Student: This site on the bacterial repressor LexA mixes greasy side chains on strands with acidic groups and exposed backbone in loops. How can a small binder cover the first without stranding the polar groups away from water?

The target sequence: MNEQDKWDKNSSKTIDIPLLGVVACGVPMLAEENILERIPIDTNIAKPPYKYFLLRAKGTSMNKKDIEEGDLLLVRVQSTANNGDIVVALVNDEATVKEYRKVGNIVVLKPHSTDPDNKRIILTENLVIQGIVVLVIPRV

The starting minibinder: NRFARLERTARELKAMLQAMQQEMWDFIRNPSPDPSSERRFHRLAKIFNRIRRIYRRLKRILRRMAKAQ

Here is the predicted structure of the unmutated complex.
Amino acid sequence: MNEQDKWDKNSSKTIDIPLLGVVACGVPMLAEENILERIPIDTNIAKPPYKYFLLRAKGTSMNKKDIEEGDLLLVRVQSTANNGDIVVALVNDEATVKEYRKVGNIVVLKPHSTDPDNKRIILTENLVIQGIVVLVIPRV
Amino acid sequence: NRFARLERTARELKAMLQAMQQEMWDFIRNPSPDPSSERRFHRLAKIFNRIRRIYRRLKRILRRMAKAQ
């Protein structure tokens, strides 16, 4: 096996996944000003051809699902979700992380929180799914 | 004294969490092809979260004790 063959076979072990500062409607998600750093993740976890980003969790809306503030979320970029998926979504141009549920035409974004002030969001429209959380990397 | 004992316990819990976090990152950056390694990661994450809740509660207790002094 020559050097070029080794290079091709070895070059796909990790890919650099962007850690985003903000998920919002008015800024292109992958603009360089929005990328805080790039973190290498193995392709058995961040699998081609899917696209991914990392996001720091804010708040407590999912802490009963072991997502605490400051945890790192690996998000697979997609515009759809299945019931039970934890989504990163824009609702009225603001990012939220919730459990996705759809019944007929109604989407319910459910929190799983110890804080009763974290309320479910009930929608028939104005939902833009950015992706689903496929892995949580907890912070100490 | 009680403060010193709790402080030592907090340091020990933090060291455990840091070691577990490193193991989780090792998986993320270079996972074994063995399917059991993914199950191990998720099991480790559950244990991590339990210990983290204890550690964070202990840190809150220590902060309150330090303010009362």

Tutor: It offers two helices joined by a loop. The structures and every effect we discuss come from computer modelling, not measurement. All substitutions are in the binder, and each variant is compared with the template, the best design so far.

Student: Take R29A+P31I. Arg29, in the first helix, grazes the target's Thr14, Ile39 and Pro40, and Pro31, in the loop, grazes its Asp42. True or false: the pair strengthens predicted binding.

Tutor: False; predicted binding gets weaker. Ala29 makes only glancing contact, while Ile31 gains a backbone hydrogen bond to Asp42 and rests against Asp42 and Ile45. Those gains don't explain the decline, and either substitution could be responsible.

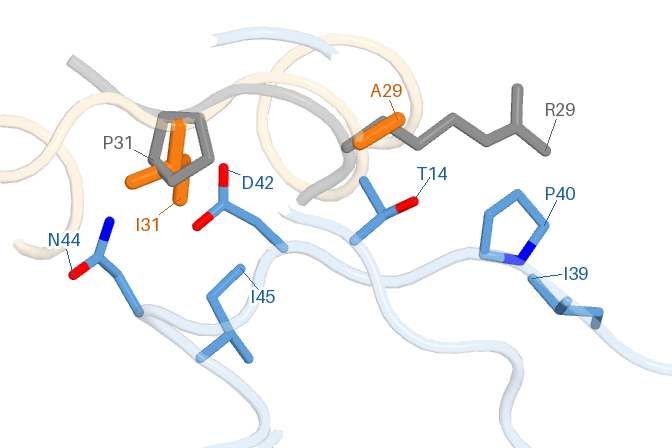
R29A+P31I near the target's Thr14, Pro40, Asp42 and Ile45, with old side chains in gray, new ones in orange and target residues in blue. In every panel, a dashed line is a polar contact in that particular model; the description keeps to bonds found in a majority of the models.

Student: Will P31Q alone, replacing that light touch on Asp42, let the binder engage more strongly in the model?

Tutor: No, about as strongly. Gln31 lies against Asp42 and forms a backbone hydrogen bond to it, but that bond is evidently not enough for a predicted gain.

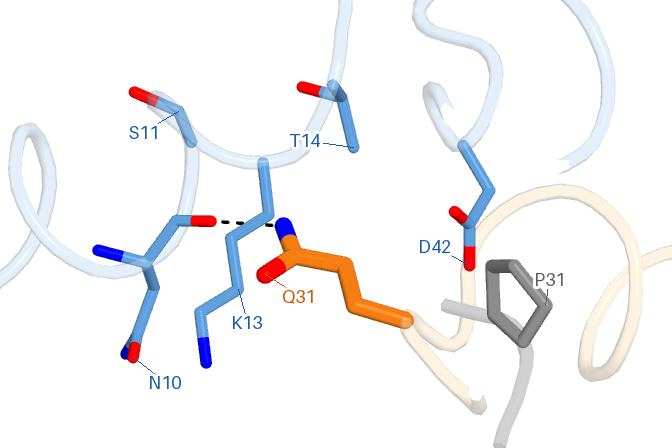
P31Q with the target's Lys13, Thr14 and Asp42, the old binder overlaid on the new pose.

Student: Arg52, in the second helix, lies against the target's Glu68, forms a salt bridge with Asp71 and hydrogen-bonds to the backbone of Arg139. Tighter or looser predicted binding after R52L?

Tutor: Much looser, and the model cannot place the binder with confidence. Leucine has neither a charge nor side-chain hydrogen-bond donors, so it probably leaves this acidic patch without a partner.

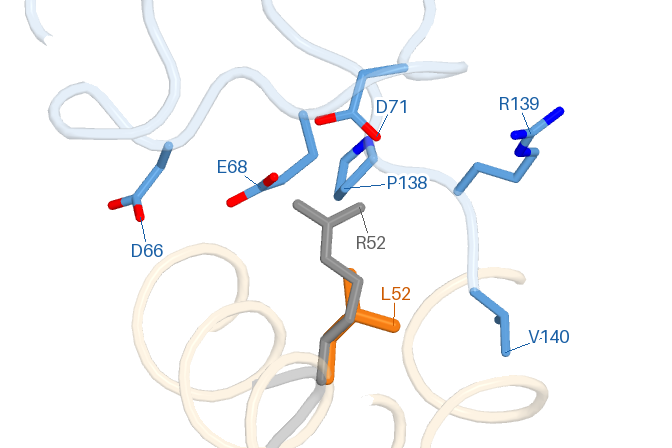
R52L overlaid on the earlier pose, beside the target's Glu68, Asp71 and Arg139.

Student: Asn49, on the same helix, sits against the target's Asp66. Would swapping the template for the N49Y variant improve predicted binding?

Tutor: No, it's a lateral change. Tyr49 keeps Asp66 and also reaches Pro138, but the extra contact seems to be worth little.

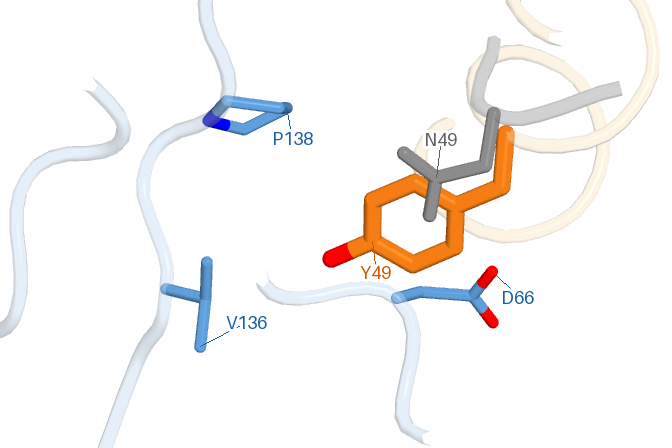
N49Y beside the target's Asp66, Val136 and Pro138.

Student: Any predicted benefit from R52Y, at the arginine that meets Glu68, Asp71 and Arg139?

Tutor: None. It's a severe liability, with no reliable pose. Tyrosine can donate a hydrogen bond, yet it fails as leucine does, suggesting that the patch needs arginine's positive charge and reach.

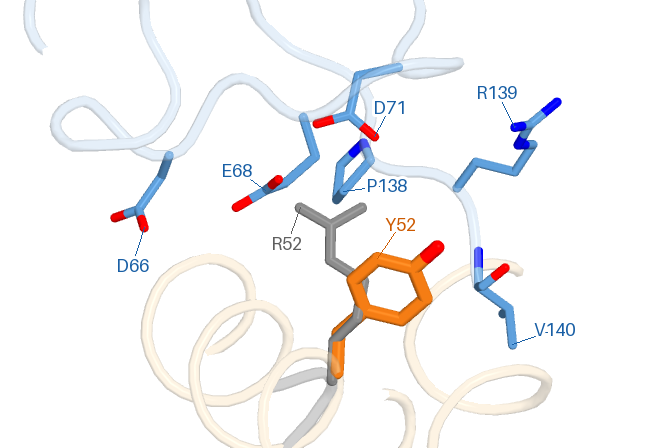
R52Y overlaid on the earlier pose, near the target's Glu68, Asp71 and Arg139.

Student: Trp25, in the first helix, covers the target's Ile39, Leu72 and Ile137, and Phe41, in the second, meets its Leu135. True or false: W25Y+F41K strengthens modelled binding.

Tutor: False; modelled binding gets far weaker, and the binder's placement is uncertain. A smaller ring may cover the greasy patch poorly, and lysine may bring a charge against Leu135. We can't apportion the blame.

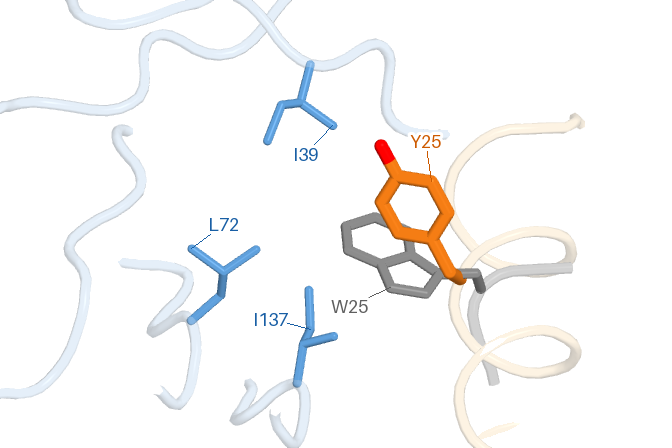
W25Y with the target's Ile39, Leu72 and Ile137.

Student: Gln18, in the first helix, just brushes the target's Val140, while Phe48, in the second, lies across Pro138, Arg139 and Val140. Will Q18F+F48Y give stronger predicted engagement?

Tutor: No, far weaker. Phe18 still only brushes Val140. Tyr48 keeps Pro138 and Val140 but loses Arg139, and the binder's Arg56 now meets Glu68. The added hydroxyl may fit badly, though it isn't tested alone.

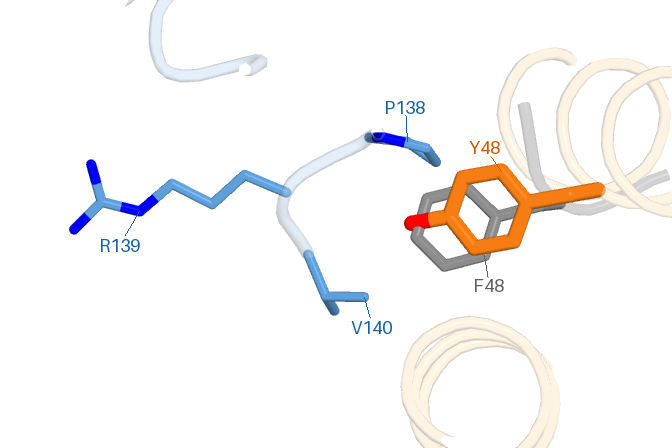
F48Y beside the target's Pro138, Arg139 and Val140.

Student: Phe27, in the first helix, rests on the target's Ile45, and Asn49 on its Asp66. Tighter or looser in the model after F27Y+N49R?

Tutor: Neither, really. Tyr27 keeps Ile45, and Arg49 hydrogen-bonds to the backbone of Asp66. The binder's Arg53 loses its salt bridge to Asp66, while Arg52 gains one with Glu68. Together with other small shifts, these changes may cancel out.

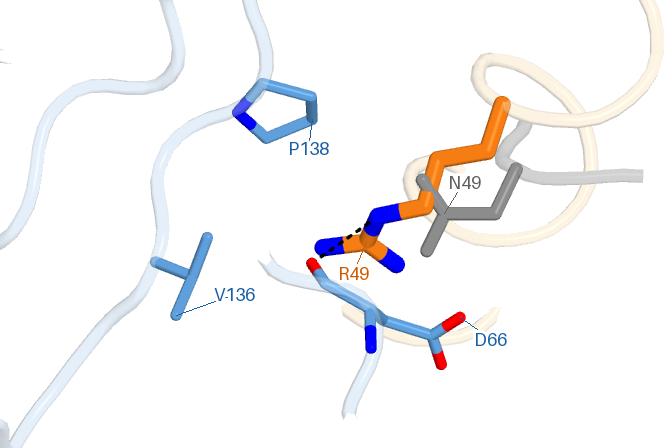
N49R near the target's Asp66, Val136 and Pro138.

Student: R29K+F48E changes the arginine grazing Thr14, Ile39 and Pro40, and the ring lying along Pro138 to Val140. Would adopting it improve predicted binding?

Tutor: No, it's a major setback, with no trustworthy pose. Lysine is a conservative replacement, so I suspect the glutamate, which puts a negative charge on a largely nonpolar surface. The pairing leaves that unproven.

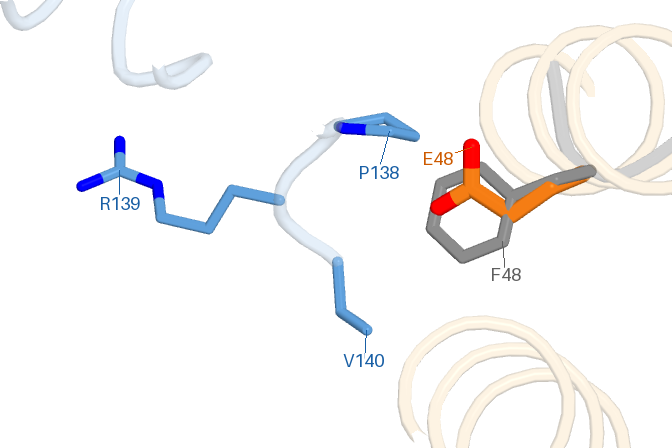
F48E overlaid on the earlier pose, with the target's Pro138, Arg139 and Val140.

Student: Any computed benefit from R29D+P31N, where the old residues lightly touch the target around Pro40 and Asp42?

Tutor: None. It's a large liability, and the model finds no convincing arrangement. Asp29 could be repelled by the target's Asp42, or the pair could reshape the binder's loop; both are guesses.

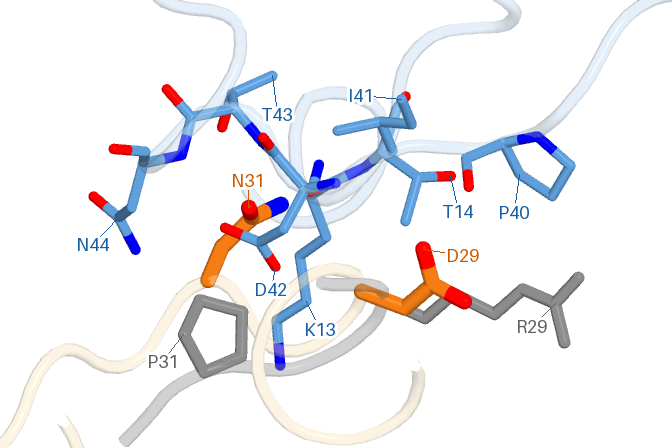
R29D+P31N overlaid on the earlier pose, near the target's Thr14, Pro40, Asp42 and Asn44.

Student: Again Pro31, with its slight contact to Asp42. True or false: P31A strengthens predicted binding.

Tutor: True, predicted binding improves, and this variant becomes the template. Ala31 makes backbone hydrogen bonds to the target's Asp42 and Asn44 and nestles against Asp42 and Ile45. Replacing proline frees a backbone NH, but glutamine and isoleucine do that too without reaching Asn44. Alanine's small size probably lets the loop settle more closely.

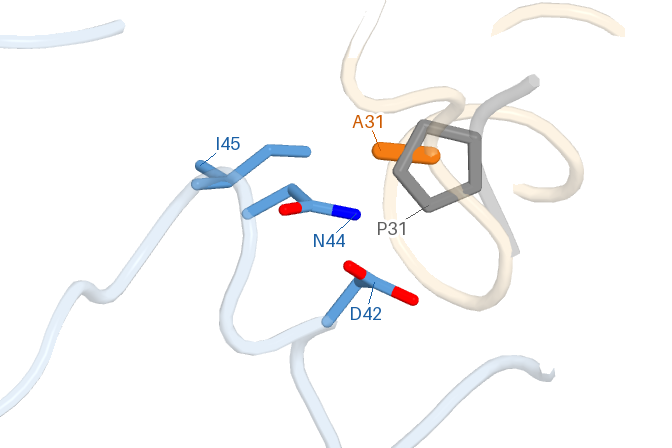
P31A with the target's Asp42, Asn44 and Ile45.

Student: Leu17, in the first helix, touches the target's Val140, and Ala31 has those new bonds. Will L17Q+A31P make modelled engagement stronger?

Tutor: No, much weaker. Pro31 still touches Asp42 but gives up the backbone bonds and Ile45. The binder's Gln17, Lys14, Gln18 and Gln21 all meet Val140, while Phe48 loses Arg139. Undoing the alanine probably costs something, and surrounding a valine with polar residues may add to the loss.

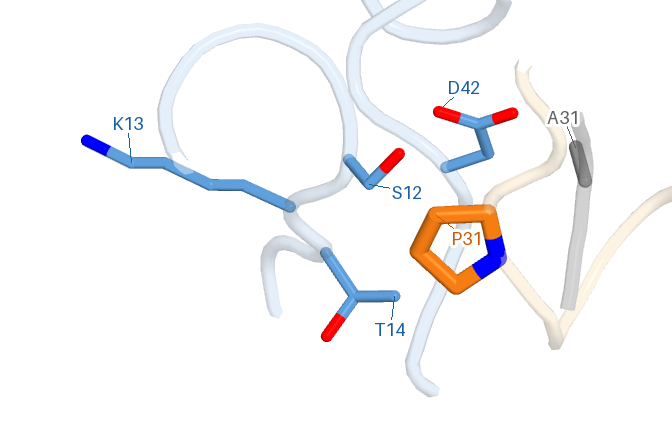
A31P near the target's Thr14 and Asp42, the old binder overlaid on the new pose.

Student: Tyr55, in the second helix, makes only glancing contact with the target's Val140. Tighter or looser predicted binding after Y55F?

Tutor: Neither, really. Phe55 is just as marginal, so the hydroxyl appears to contribute little here.

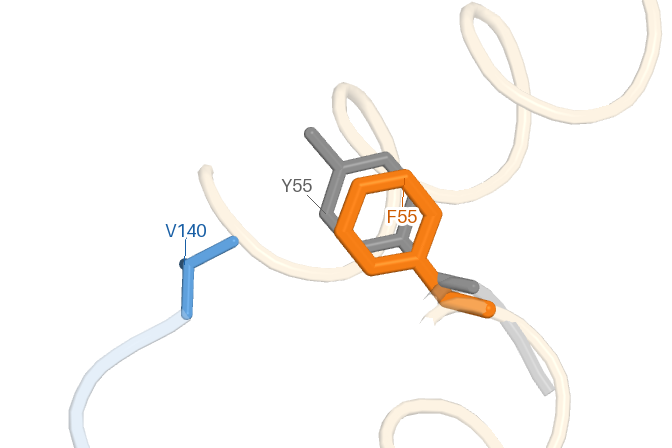
Y55F beside the target's Val140.

Student: Ile28, in the first helix, sits among the target's Ile41, Ile45, Leu135 and Ile137, and its backbone bonds to that of Asp42. Would the I28R variant be a predicted improvement on the template?

Tutor: No, a large setback, without a dependable pose. Arginine would probably have to bury its charge among hydrocarbon side chains, with nothing to replace the water it sheds.

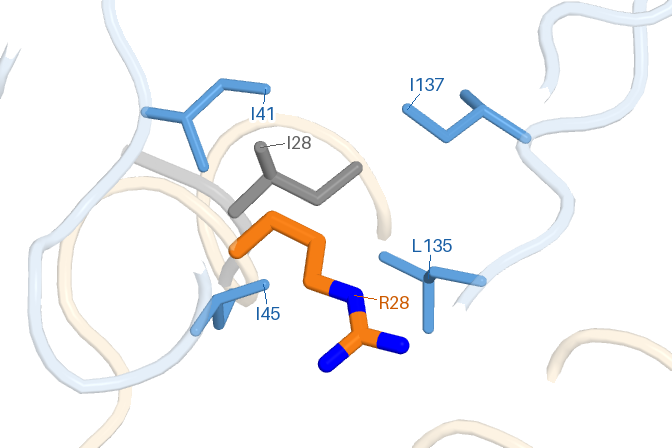
I28R overlaid on the earlier pose, among the target's Ile41, Ile45, Leu135 and Ile137.

Student: Met24, in the first helix, leans on the target's Pro138, and Asn30, in the loop, touches and hydrogen-bonds to its Ser12. Any predicted benefit from M24F+N30Q?

Tutor: None. It's a liability. Phe24 keeps Pro138, and Gln30 touches Ser12 without the hydrogen bond. The binder's Trp25 loses Ile137, Ile28 loses Leu135, and Gln21 shifts its bond from Pro138 to Val140. The rigid ring may nudge the helix aside, though the lost Ser12 bond could matter too.

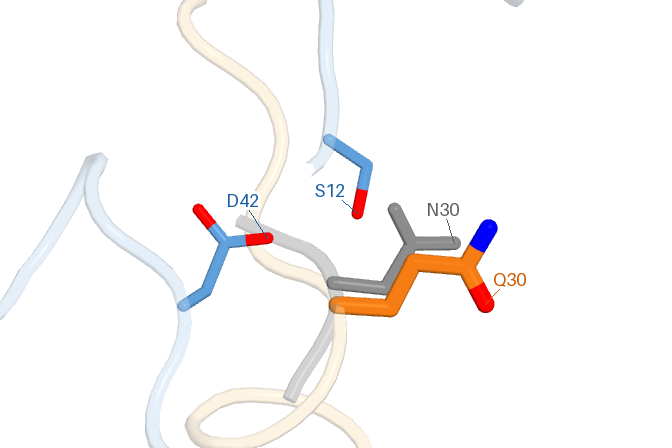
N30Q with the target's Ser12 and Asp42.

Student: N30R+F48W replaces the partner of Ser12 and the ring on Pro138, Arg139 and Val140. True or false: it strengthens computed binding.

Tutor: False; computed binding gets far weaker, and no pose is credible. Both residues are bulkier, and either may crowd the interface. Each variant that alters Phe48 fares very badly, though always with a second substitution present.

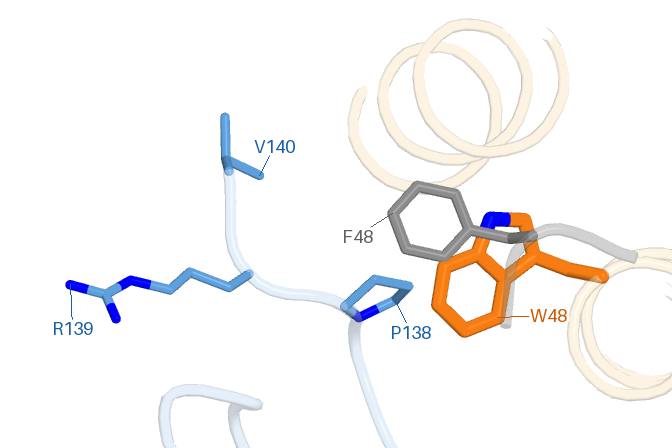
F48W beside the target's Pro138, Arg139 and Val140.

Student: Will M24E alone, at the methionine against Pro138, give stronger predicted engagement?

Tutor: No, much weaker, and the binder's position becomes uncertain. A carboxylate against a proline ring would likely lose water without gaining a partner.

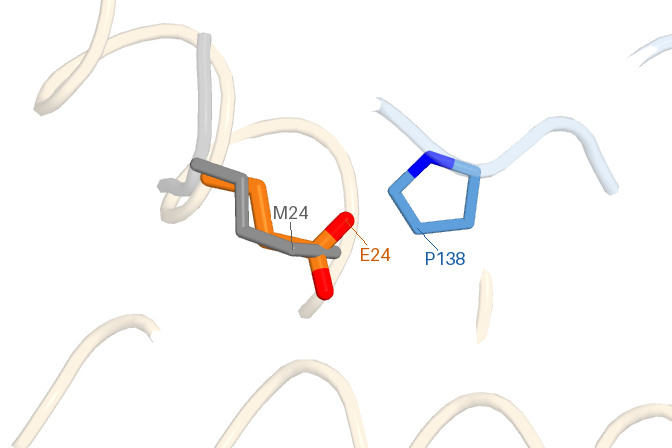
M24E overlaid on the earlier pose, next to the target's Pro138.

Student: Gln21, in the first helix, hydrogen-bonds to the backbone of the target's Pro138, and Phe41 rests on its Leu135. Tighter or looser in the model after Q21L+F41Y?

Tutor: Tighter, so this becomes the template. Leu21 trades the hydrogen bond for nonpolar contact with Pro138. Tyr41 keeps Leu135 and adds a hydrogen bond to the backbone of Val136, and the binder's Tyr55 settles onto Val140. Better cover for the proline and a partner for exposed backbone could both help, but neither substitution is isolated.

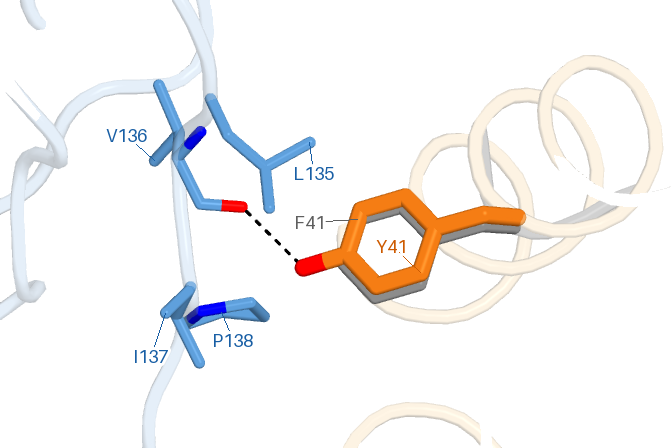
F41Y with the target's Leu135, Val136, Ile137 and Pro138.

Student: Which design comes out best overall?

Tutor: That one, carrying Q21L+P31A+F41Y. Its predicted binding is far better than the starting design's, and the model is confident in its interface.

The final sequence: NRFARLERTARELKAMLQAMLQEMWDFIRNASPDPSSERRYHRLAKIFNRIRRIYRRLKRILRRMAKAQ

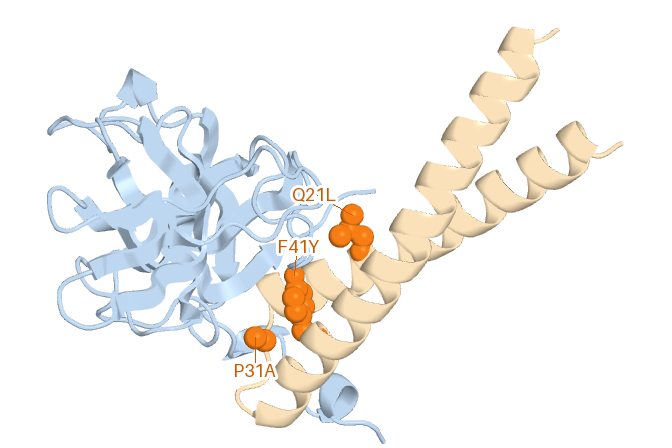
The whole final complex, with the target in pale blue, the binder in pale orange and side chains that differ from the start as orange spheres.

Student: So what does this target want from a binder?

Tutor: The predictions favor a nonpolar core with well-placed polar partners around it. The binder's Ile28 fills the cluster around the target's Ile41, Leu135 and Ile137, and Met24 covers Pro138. Trp25 on Ile39, Leu72 and Ile137, Phe48 along Pro138 to Val140, and Leu17 on Val140 also look worth keeping, though that evidence comes from paired substitutions.

For polar contacts, they favor Arg52 at the target's Glu68 and Asp71, and a small alanine at binder position 31, whose backbone meets Asp42 and Asn44. Leu21 and Tyr41 are favored as a pair, and Asn30 may be worth keeping for its bond to Ser12. Binder positions 27, 49 and 55 tolerate the replacements tried.

The predictions argue against putting charge on the greasy surfaces, as at binder positions 24 and 28, against removing the charge at 52, and, less certainly, against altering the ring at 48.